# Editing a nanobody against a VanZ family protein

The target is a VanZ family protein from an Omnitrophica bacterium, possibly a single domain of it: MPDKSGYIRFLKFWLPVYLYAGLIFIYSAQSSVAFVPEILYGDKLLHFVEYAILGYLIARAAKNSSSLQLRAHFRIFAVSLASLYGLSDEFHQYFVPGREVEILDALADAAGAVFGQMFLRA

The starting nanobody, numbered sequentially along its chain, is: QVQLQESGGGLVQAGGSLRLSCKASGIILSEYTNTWYRQAPGKERELVALISTLGDSDTVDSVKGRFTISRDNVQNTVYLEMNNLKPEDTAVYYCNAKNLATGEEYWGQGTQVTVSS

Here is the predicted structure of the unmutated complex.
Amino acid sequence: MPDKSGYIRFLKFWLPVYLYAGLIFIYSAQSSVAFVPEILYGDKLLHFVEYAILGYLIARAAKNSSSLQLRAHFRIFAVSLASLYGLSDEFHQYFVPGREVEILDALADAAGAVFGQMFLRA
Amino acid sequence: QVQLQESGGGLVQAGGSLRLSCKASGIILSEYTNTWYRQAPGKERELVALISTLGDSDTVDSVKGRFTISRDNVQNTVYLEMNNLKPEDTAVYYCNAKNLATGEEYWGQGTQVTVSS
Repeated sequence: MPDKSGYIRFLKFWLPVYLYAGLIFIYSAQSSVAFVPEILYGDKLLHFVEYAILGYLIARAAKNSSSLQLRAHFRIFAVSLASLYGLSDEFHQYFVPGREVEILDALADAAGAVFGQMFLRA
Repeated sequence: QVQLQESGGGLVQAGGSLRLSCKASGIILSEYTNTWYRQAPGKERELVALISTLGDSDTVDSVKGRFTISRDNVQNTVYLEMNNLKPEDTAVYYCNAKNLATGEEYWGQGTQVTVSS
């Protein structure tokens, strides 16, 4: 049975990750999305920003983990997990009418995650 | 006022040994996860070893078998025993105490360890 510190760590660090990933999934499942910037590669910028936030949140959770492995390798863990989530989200878009699977979205997701985790100090 | 004071650093030849100490005042170290970090010139600070509130300890792979962390609860002091030192271990070593539930965190000022070839 987890102690009180386990509850607090989950609510503070991992719950935001799950909620935000859920929002990305819900937004991704829509056939048409609002707030896409009207600039060249505006959708790639949106992907970059989305995954910068996700990468930051995962890195934050890993850095504050009780696990030596997660704390020691929090940057790689965050980029890897966020990038894998981005790939799975691209795969999911295959099944959404009006959406296309794009390799550049996956690259923007990974680049975003790299950028976002940089805001955490070692 | 909370203070963490590192000591025991210095210059040592490759293959040598050092013992770092971190004495705490204003907190009880056993109520925190205690961690040694190090930062080499031009590199990001990296975790080296930790000891939990329960006394469980671990070290990163690059120093496994060479470094050992321990805590003396009577003296409120955490130690890092460093054996078979290599030039790549040259860094400023920092003591850290962190409550993983609340995020409350304290740092020492650091102690220089220099390993010559």

None of these binders has been made or tested, so every structure and outcome is a computed prediction.

Trial 1. Two CDR3 edits come together: alanine 101 to isoleucine and glycine 103 to glutamate. Ala101 rests against the target's Ser5, while Gly103 has no stable contact. The predicted interface is better than the starting one, and this variant becomes the baseline. Ile101 reaches the target's Ser5, Ile8 and Arg9, and its backbone takes over the binder Thr102's hydrogen bond to target Lys12. Glu103 meets the target's Phe13 and hydrogen-bonds to Asn64. Both larger side chains plausibly fill unused space, though their contributions cannot be separated.

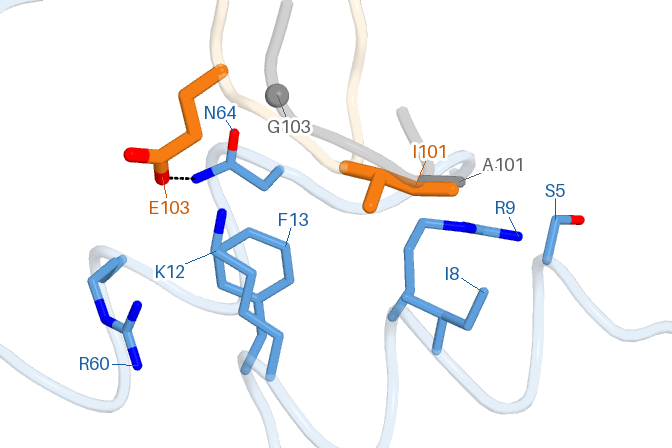
Alanine 101 to isoleucine and glycine 103 to glutamate near target Ile8, Arg9, Lys12, Phe13 and Asn64, with old side chains gray, new ones orange and target residues blue. Each close-up shows one of several predicted models, with close polar atoms joined by dashes; the description keeps to bonds found in a majority of the models.

Trial 2. The edits are threonine 35 to tryptophan in CDR1 and threonine 59 to tryptophan in CDR2. These threonines graze the target's Arg71 and Leu68, respectively. Adding the pair loosens the predicted grip greatly, and the baseline stays. No reliable binding arrangement emerges, perhaps because one or both bulky rings lack room.

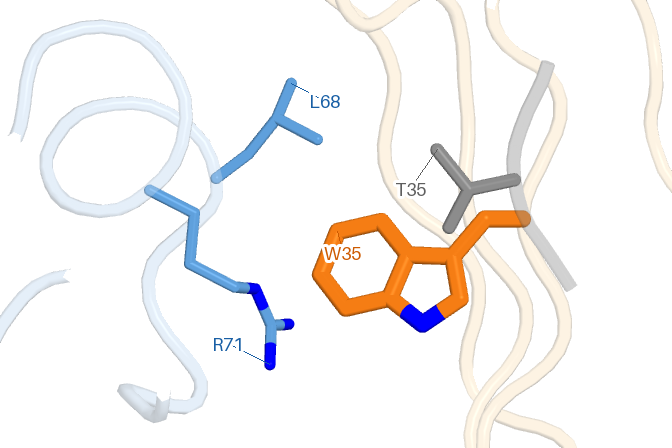
Threonine 35 to tryptophan, beside target Leu68 and Arg71.

Trial 3. The edit is leucine 50 to valine, at a CDR2 position lying against the target's Leu68. Predicted binding improves, and Val50 joins the baseline. Valine keeps the same contact, so the gain has no obvious source; a shorter hydrophobic side chain may simply fit more easily.

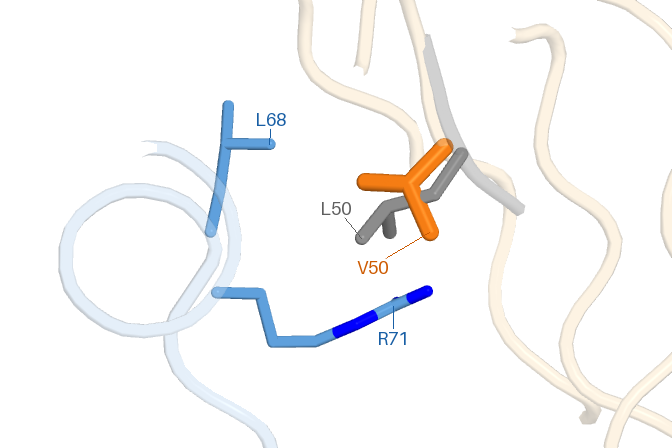
Leucine 50 to valine, beside target Leu68 and Arg71.

Trial 4. The edits are isoleucine 28 to threonine in CDR1 and asparagine 99 to aspartate in CDR3. Neither old residue touches the target consistently. The modelled interface is better than the baseline's, and both edits are kept. The new residues also stay out of contact, leaving the gain unexplained.

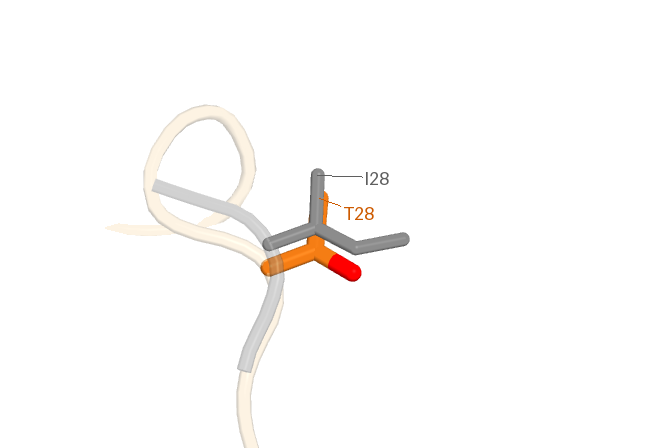
Isoleucine 28 to threonine, with no target residue close enough to draw.

Trial 5. CDR3 receives lysine 98 to serine and glutamate 103 to threonine. Lys98 hydrogen-bonds to the target's Asn64 but sits near the like-charged Lys63. Glu103 touches the target's Phe13, hydrogen-bonds to Asn64 and, in this baseline, forms a salt bridge with Lys12. The edits weaken the predicted grip and are dropped. The nanobody docks differently, with neither new residue in steady contact. Losing the long side chains' polar bonds probably outweighs any relief from repulsion.

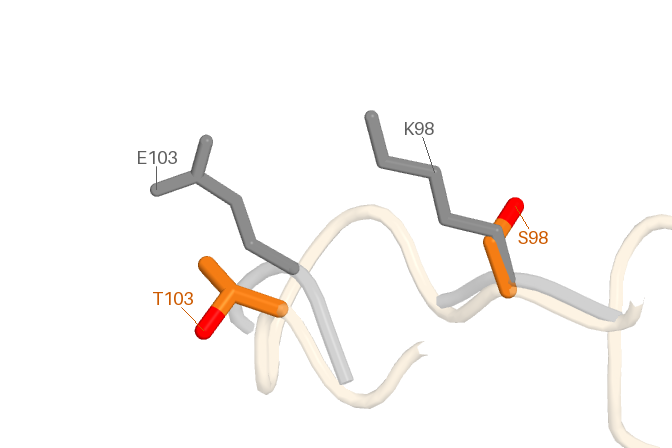
Lysine 98 to serine and glutamate 103 to threonine, with the baseline overlaid on the variant's pose and no target residue near enough to draw.

Trial 6. The single edit is glutamate 103 to histidine, replacing the partner of the target's Lys12, Phe13 and Asn64. Predicted binding is severely impaired, and Glu103 stays. The variant finds no dependable placement. Histidine carries no negative charge, so losing the salt bridge is a likely cause, although the ring may also fit poorly.

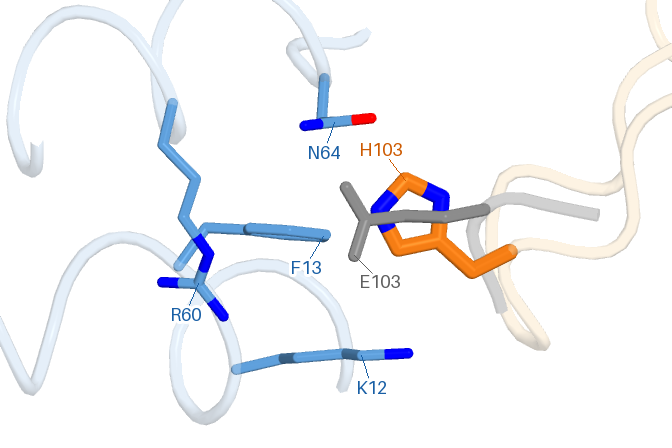
Glutamate 103 to histidine, among target Lys12, Phe13, Arg60 and Asn64.

Trial 7. The edits are threonine 59 to alanine in CDR2 and leucine 100 to histidine in CDR3. Thr59 brushes the target's Leu68, and Leu100 lies against its Asn64 and Arg71. The predicted interface is better, so both edits enter the baseline. Ala59 still only brushes Leu68, while His100 contacts the target's Arg9 and hydrogen-bonds to Asn64. The binder's Leu54 and Ile101 pick up target Pro2 and Ile8. In exchange, Glu103 loses its bond to Asn64, Val50 leaves Leu68 and Leu47 leaves target Ala72. A polar ring plausibly suits this polar patch, but neither edit is tested alone.

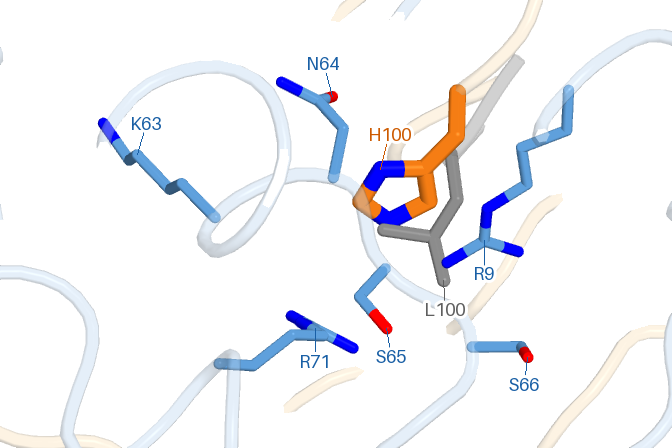
Leucine 100 to histidine, near target Arg9, Lys63, Asn64 and Arg71.

Trial 8. CDR2 receives threonine 53 to lysine and aspartate 56 to alanine. Thr53 touches and hydrogen-bonds to the target's Asp3, and Asp56 rests on its Pro2. The pair sharply loosens the computed grip and is discarded. No trustworthy complex is predicted. Lysine could in principle pair with Asp3, but it may be too long here, and the loss of Asp56 may also matter.

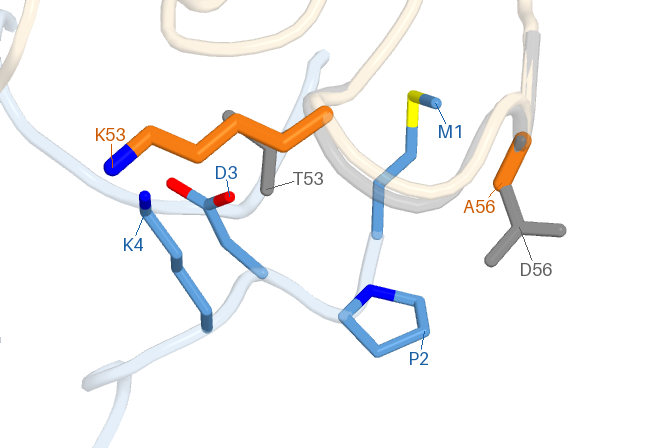
Threonine 53 to lysine and aspartate 56 to alanine, overlaid on the baseline pose near target Met1, Pro2, Asp3 and Lys4.

Trial 9. The edits are threonine 53 to proline and isoleucine 101 to asparagine. Thr53 bonds to the target's Asp3, while Ile101 lies against Ile8 and Arg9 and bonds through its backbone to Lys12. Predicted binding is greatly impaired, and the baseline holds. Pro53 makes no stable contact, and Asn101 only skims target Ser5. The binder's Tyr37 and His100 lose their hydrogen bonds, and Leu54 leaves Pro2. Removing a hydroxyl and a hydrophobic side chain together probably unsettles the wider interface.

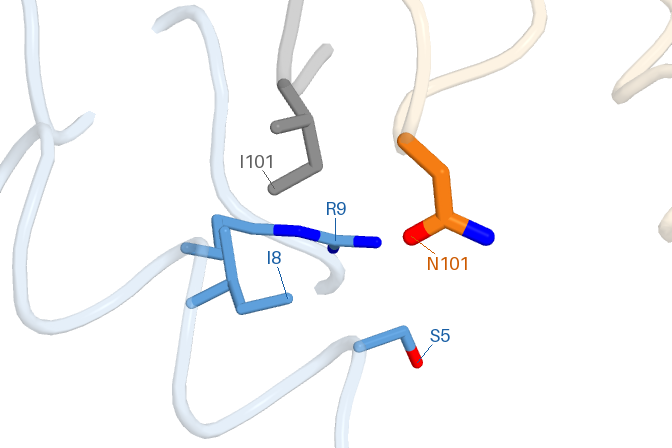
Isoleucine 101 to asparagine, near target Ser5, Ile8 and Arg9.

Trial 10. Valine 50 to leucine and histidine 100 to leucine restore two starting residues. Val50 currently touches the target's Met1, and His100 meets its Arg9 and Asn64. The predicted interface is worse than the baseline's, so neither edit is kept. Leu50 lies against target Leu68 and Arg71, and Leu100 against Asn64 and Ser66. The binder's Glu103 regains its bond to Asn64, but Leu54 leaves Pro2 and Lys98 again approaches the target's Lys63. That repulsion and the missing histidine bond may contribute.

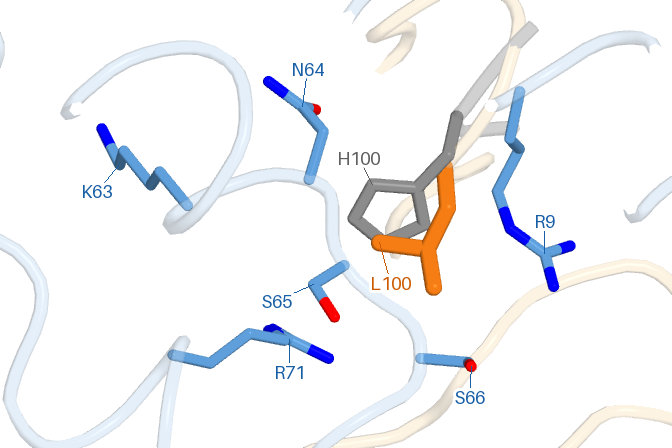
Histidine 100 to leucine, near target Arg9, Asn64, Ser66 and Arg71.

Trial 11. The edit is aspartate 56 to tyrosine, at the CDR2 position resting on the target's Pro2. It leaves the predicted grip about the same and is not carried forward. Tyr56 touches both Met1 and Pro2 of the target, suggesting that the position accepts a ring and does not need a negative charge.

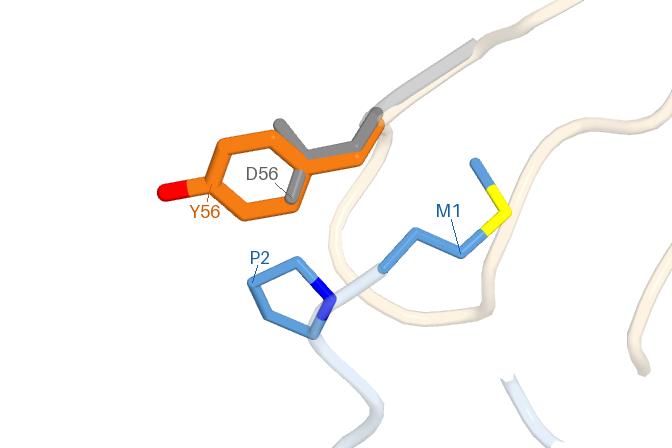
Aspartate 56 to tyrosine, beside target Met1 and Pro2.

Trial 12. The edits are threonine 33 to proline in CDR1 and serine 52 to arginine in CDR2. Thr33 lightly touches the target's Asp3, Arg9 and Arg71, and Ser52 hydrogen-bonds to the backbone of its Pro2. Modelled binding is severely impaired, and both edits are dropped. The nanobody has no convincing placement. Proline may distort CDR1, or arginine may crowd the space that serine fits.

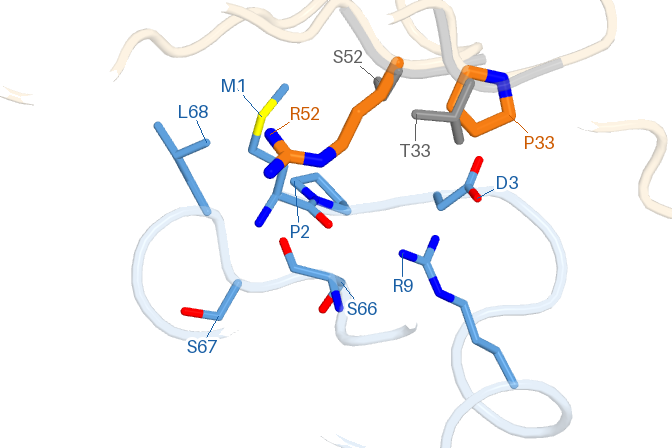
Threonine 33 to proline and serine 52 to arginine, overlaid on the baseline pose near target Pro2, Asp3, Arg9 and Leu68.

Trial 13. The edit is threonine 35 to valine, in CDR1, where Thr35 now hydrogen-bonds to the target's Arg71. The predicted interface is worse, and Thr35 stays. Val35 makes no steady contact, and the binder's Tyr37 also loses its bond to Arg71, although His100 adds contact with target Asn64. Valine has nearly threonine's shape but no hydroxyl, which points to that group as the useful feature.

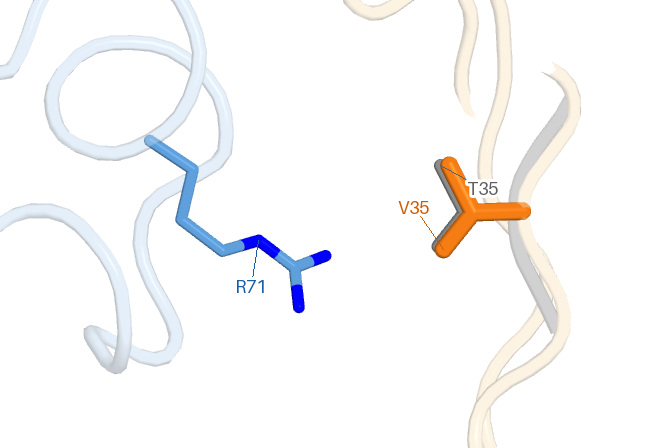
Threonine 35 to valine, beside target Arg71.

Trial 14. The edits are threonine 53 to serine and glutamate 103 to leucine. Thr53 bonds to the target's Asp3, and Glu103 lies against Phe13 while pairing with Lys12. The predicted grip loosens greatly, and the baseline stands. The nanobody sits differently, and neither new residue holds a contact. Serine retains a hydroxyl whereas leucine removes the charge, so the lost salt bridge is the likelier culprit, in line with trial 6.

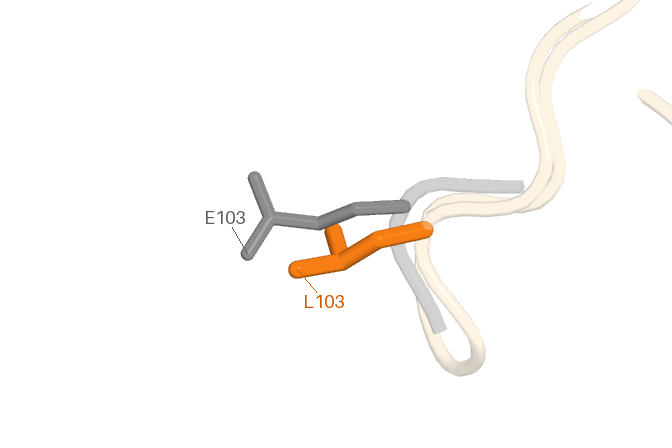
Glutamate 103 to leucine, with the baseline overlaid on the variant's pose and no target residue near enough to draw.

Trial 15. CDR2 receives valine 50 to serine and alanine 59 to proline. Val50 touches the target's Met1, and Ala59 grazes its Leu68. Predicted binding is greatly impaired, so the pair is set aside. Pro59 still grazes Leu68. Ser50 gains a hydrogen bond to target Arg71, but the binder's Thr35 and Tyr37 lose theirs, and Leu54 leaves Pro2. Serine may draw the arginine away from its partners, or proline may strain the backbone.

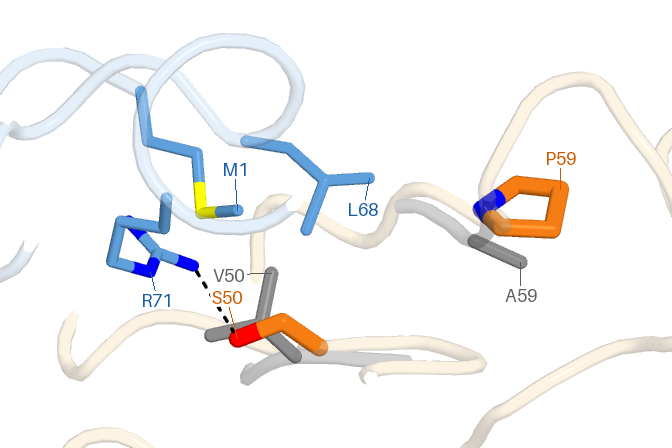
Valine 50 to serine and alanine 59 to proline, near target Met1, Leu68 and Arg71.

Trial 16. The edit is leucine 54 to glutamine, where CDR2 lies against the target's Pro2 and Asp3. The computed interface is about equal to the baseline's, and Leu54 is retained. Gln54 makes only glancing contact with Asp3, so the leucine's packing seems to contribute little.

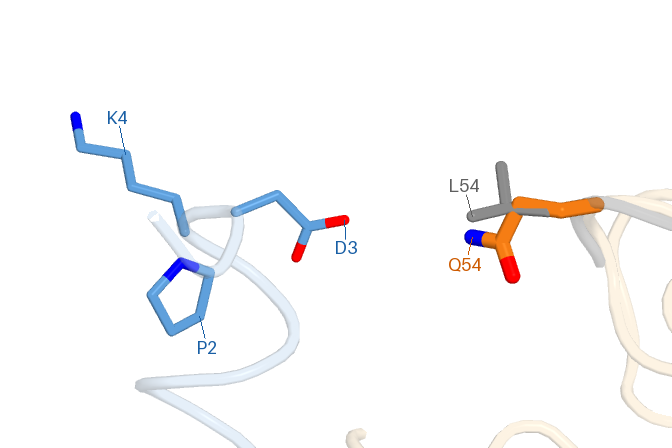
Leucine 54 to glutamine, near target Pro2, Asp3 and Lys4.

Trial 17. The edit is glutamate 31 to glycine, at a CDR1 position with no stable target contact. The predicted grip is essentially unchanged, and the baseline stays. Gly31 makes no contact either, consistent with a side chain outside the interface.

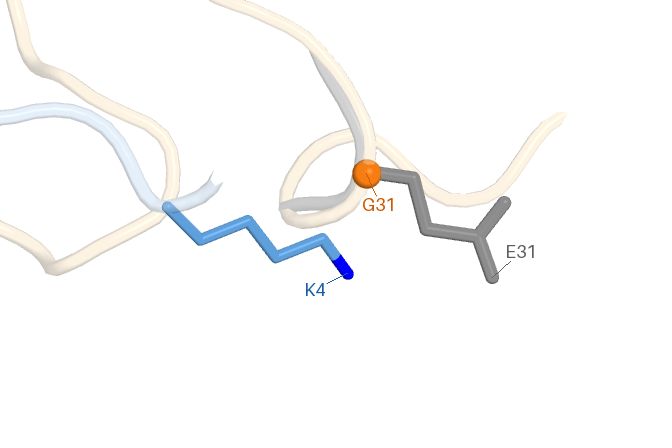
Glutamate 31 to glycine, near target Lys4.

Trial 18. The edits are glutamate 31 to tyrosine and aspartate 58 to serine. Glu31 has no steady partner, while Asp58, in CDR2, rests against the target's Leu68. Predicted binding is severely impaired, and neither edit is kept. No reliable complex emerges. Position 31 tolerates glycine, which casts some suspicion on losing Asp58, but a bulky tyrosine could cause trouble of its own.

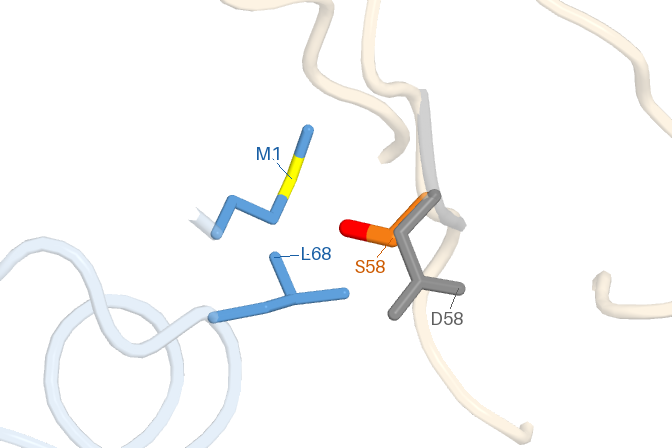
Aspartate 58 to serine, overlaid on the baseline pose near target Met1 and Leu68.

The best design is the baseline from trial 7, carrying Thr28, Val50, Ala59, Asp99, His100, Ile101 and Glu103. Its interface is modelled with confidence and is predicted to be far better than the starting one.

Its sequence is: QVQLQESGGGLVQAGGSLRLSCKASGITLSEYTNTWYRQAPGKERELVAVISTLGDSDAVDSVKGRFTISRDNVQNTVYLEMNNLKPEDTAVYYCNAKDHITEEEYWGQGTQVTVSS

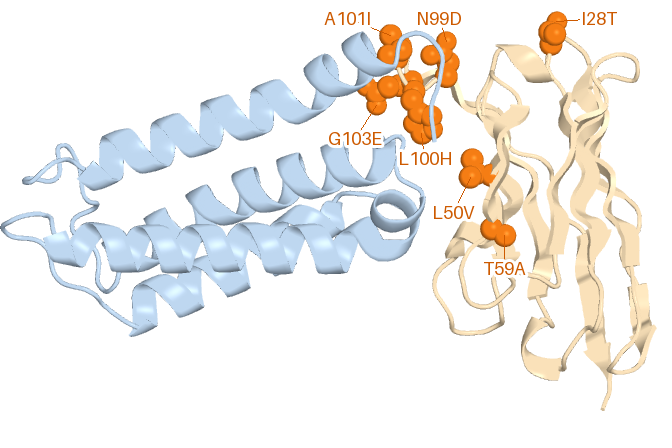
The final complex, with the target pale blue, the binder pale orange and side chains that differ from the start as orange spheres.

The predictions favor a CDR3 that matches the target's positively charged helices: glutamate at 103 for Lys12 and Phe13, hydrophobic isoleucine at 101 against Ile8 and Arg9, and histidine at 100 and lysine at 98 bonding to Asn64. They also favor hydroxyls at binder positions 35 and 37 for target Arg71. In the unedited framework, Leu47 covers target Leu68 and Arg71, Glu44 pairs with Arg75, and Arg45 bonds to the backbone of Ala122.

In CDR2, the predictions favor compact, hydrophobic Val50, with small Ser52 and Thr53 bonding to the target's N-terminal Pro2 and Asp3, and Asp58 against Leu68, though only the valine is tested alone. Binder positions 54 and 56 tolerate the single swaps tried, without predicted gain.

The clearest things to avoid are replacing Glu103 and removing the hydroxyl at 35. Paired edits also argue, less firmly, against prolines at 33, 53 and 59 and large side chains at 35, 52, 53 and 59.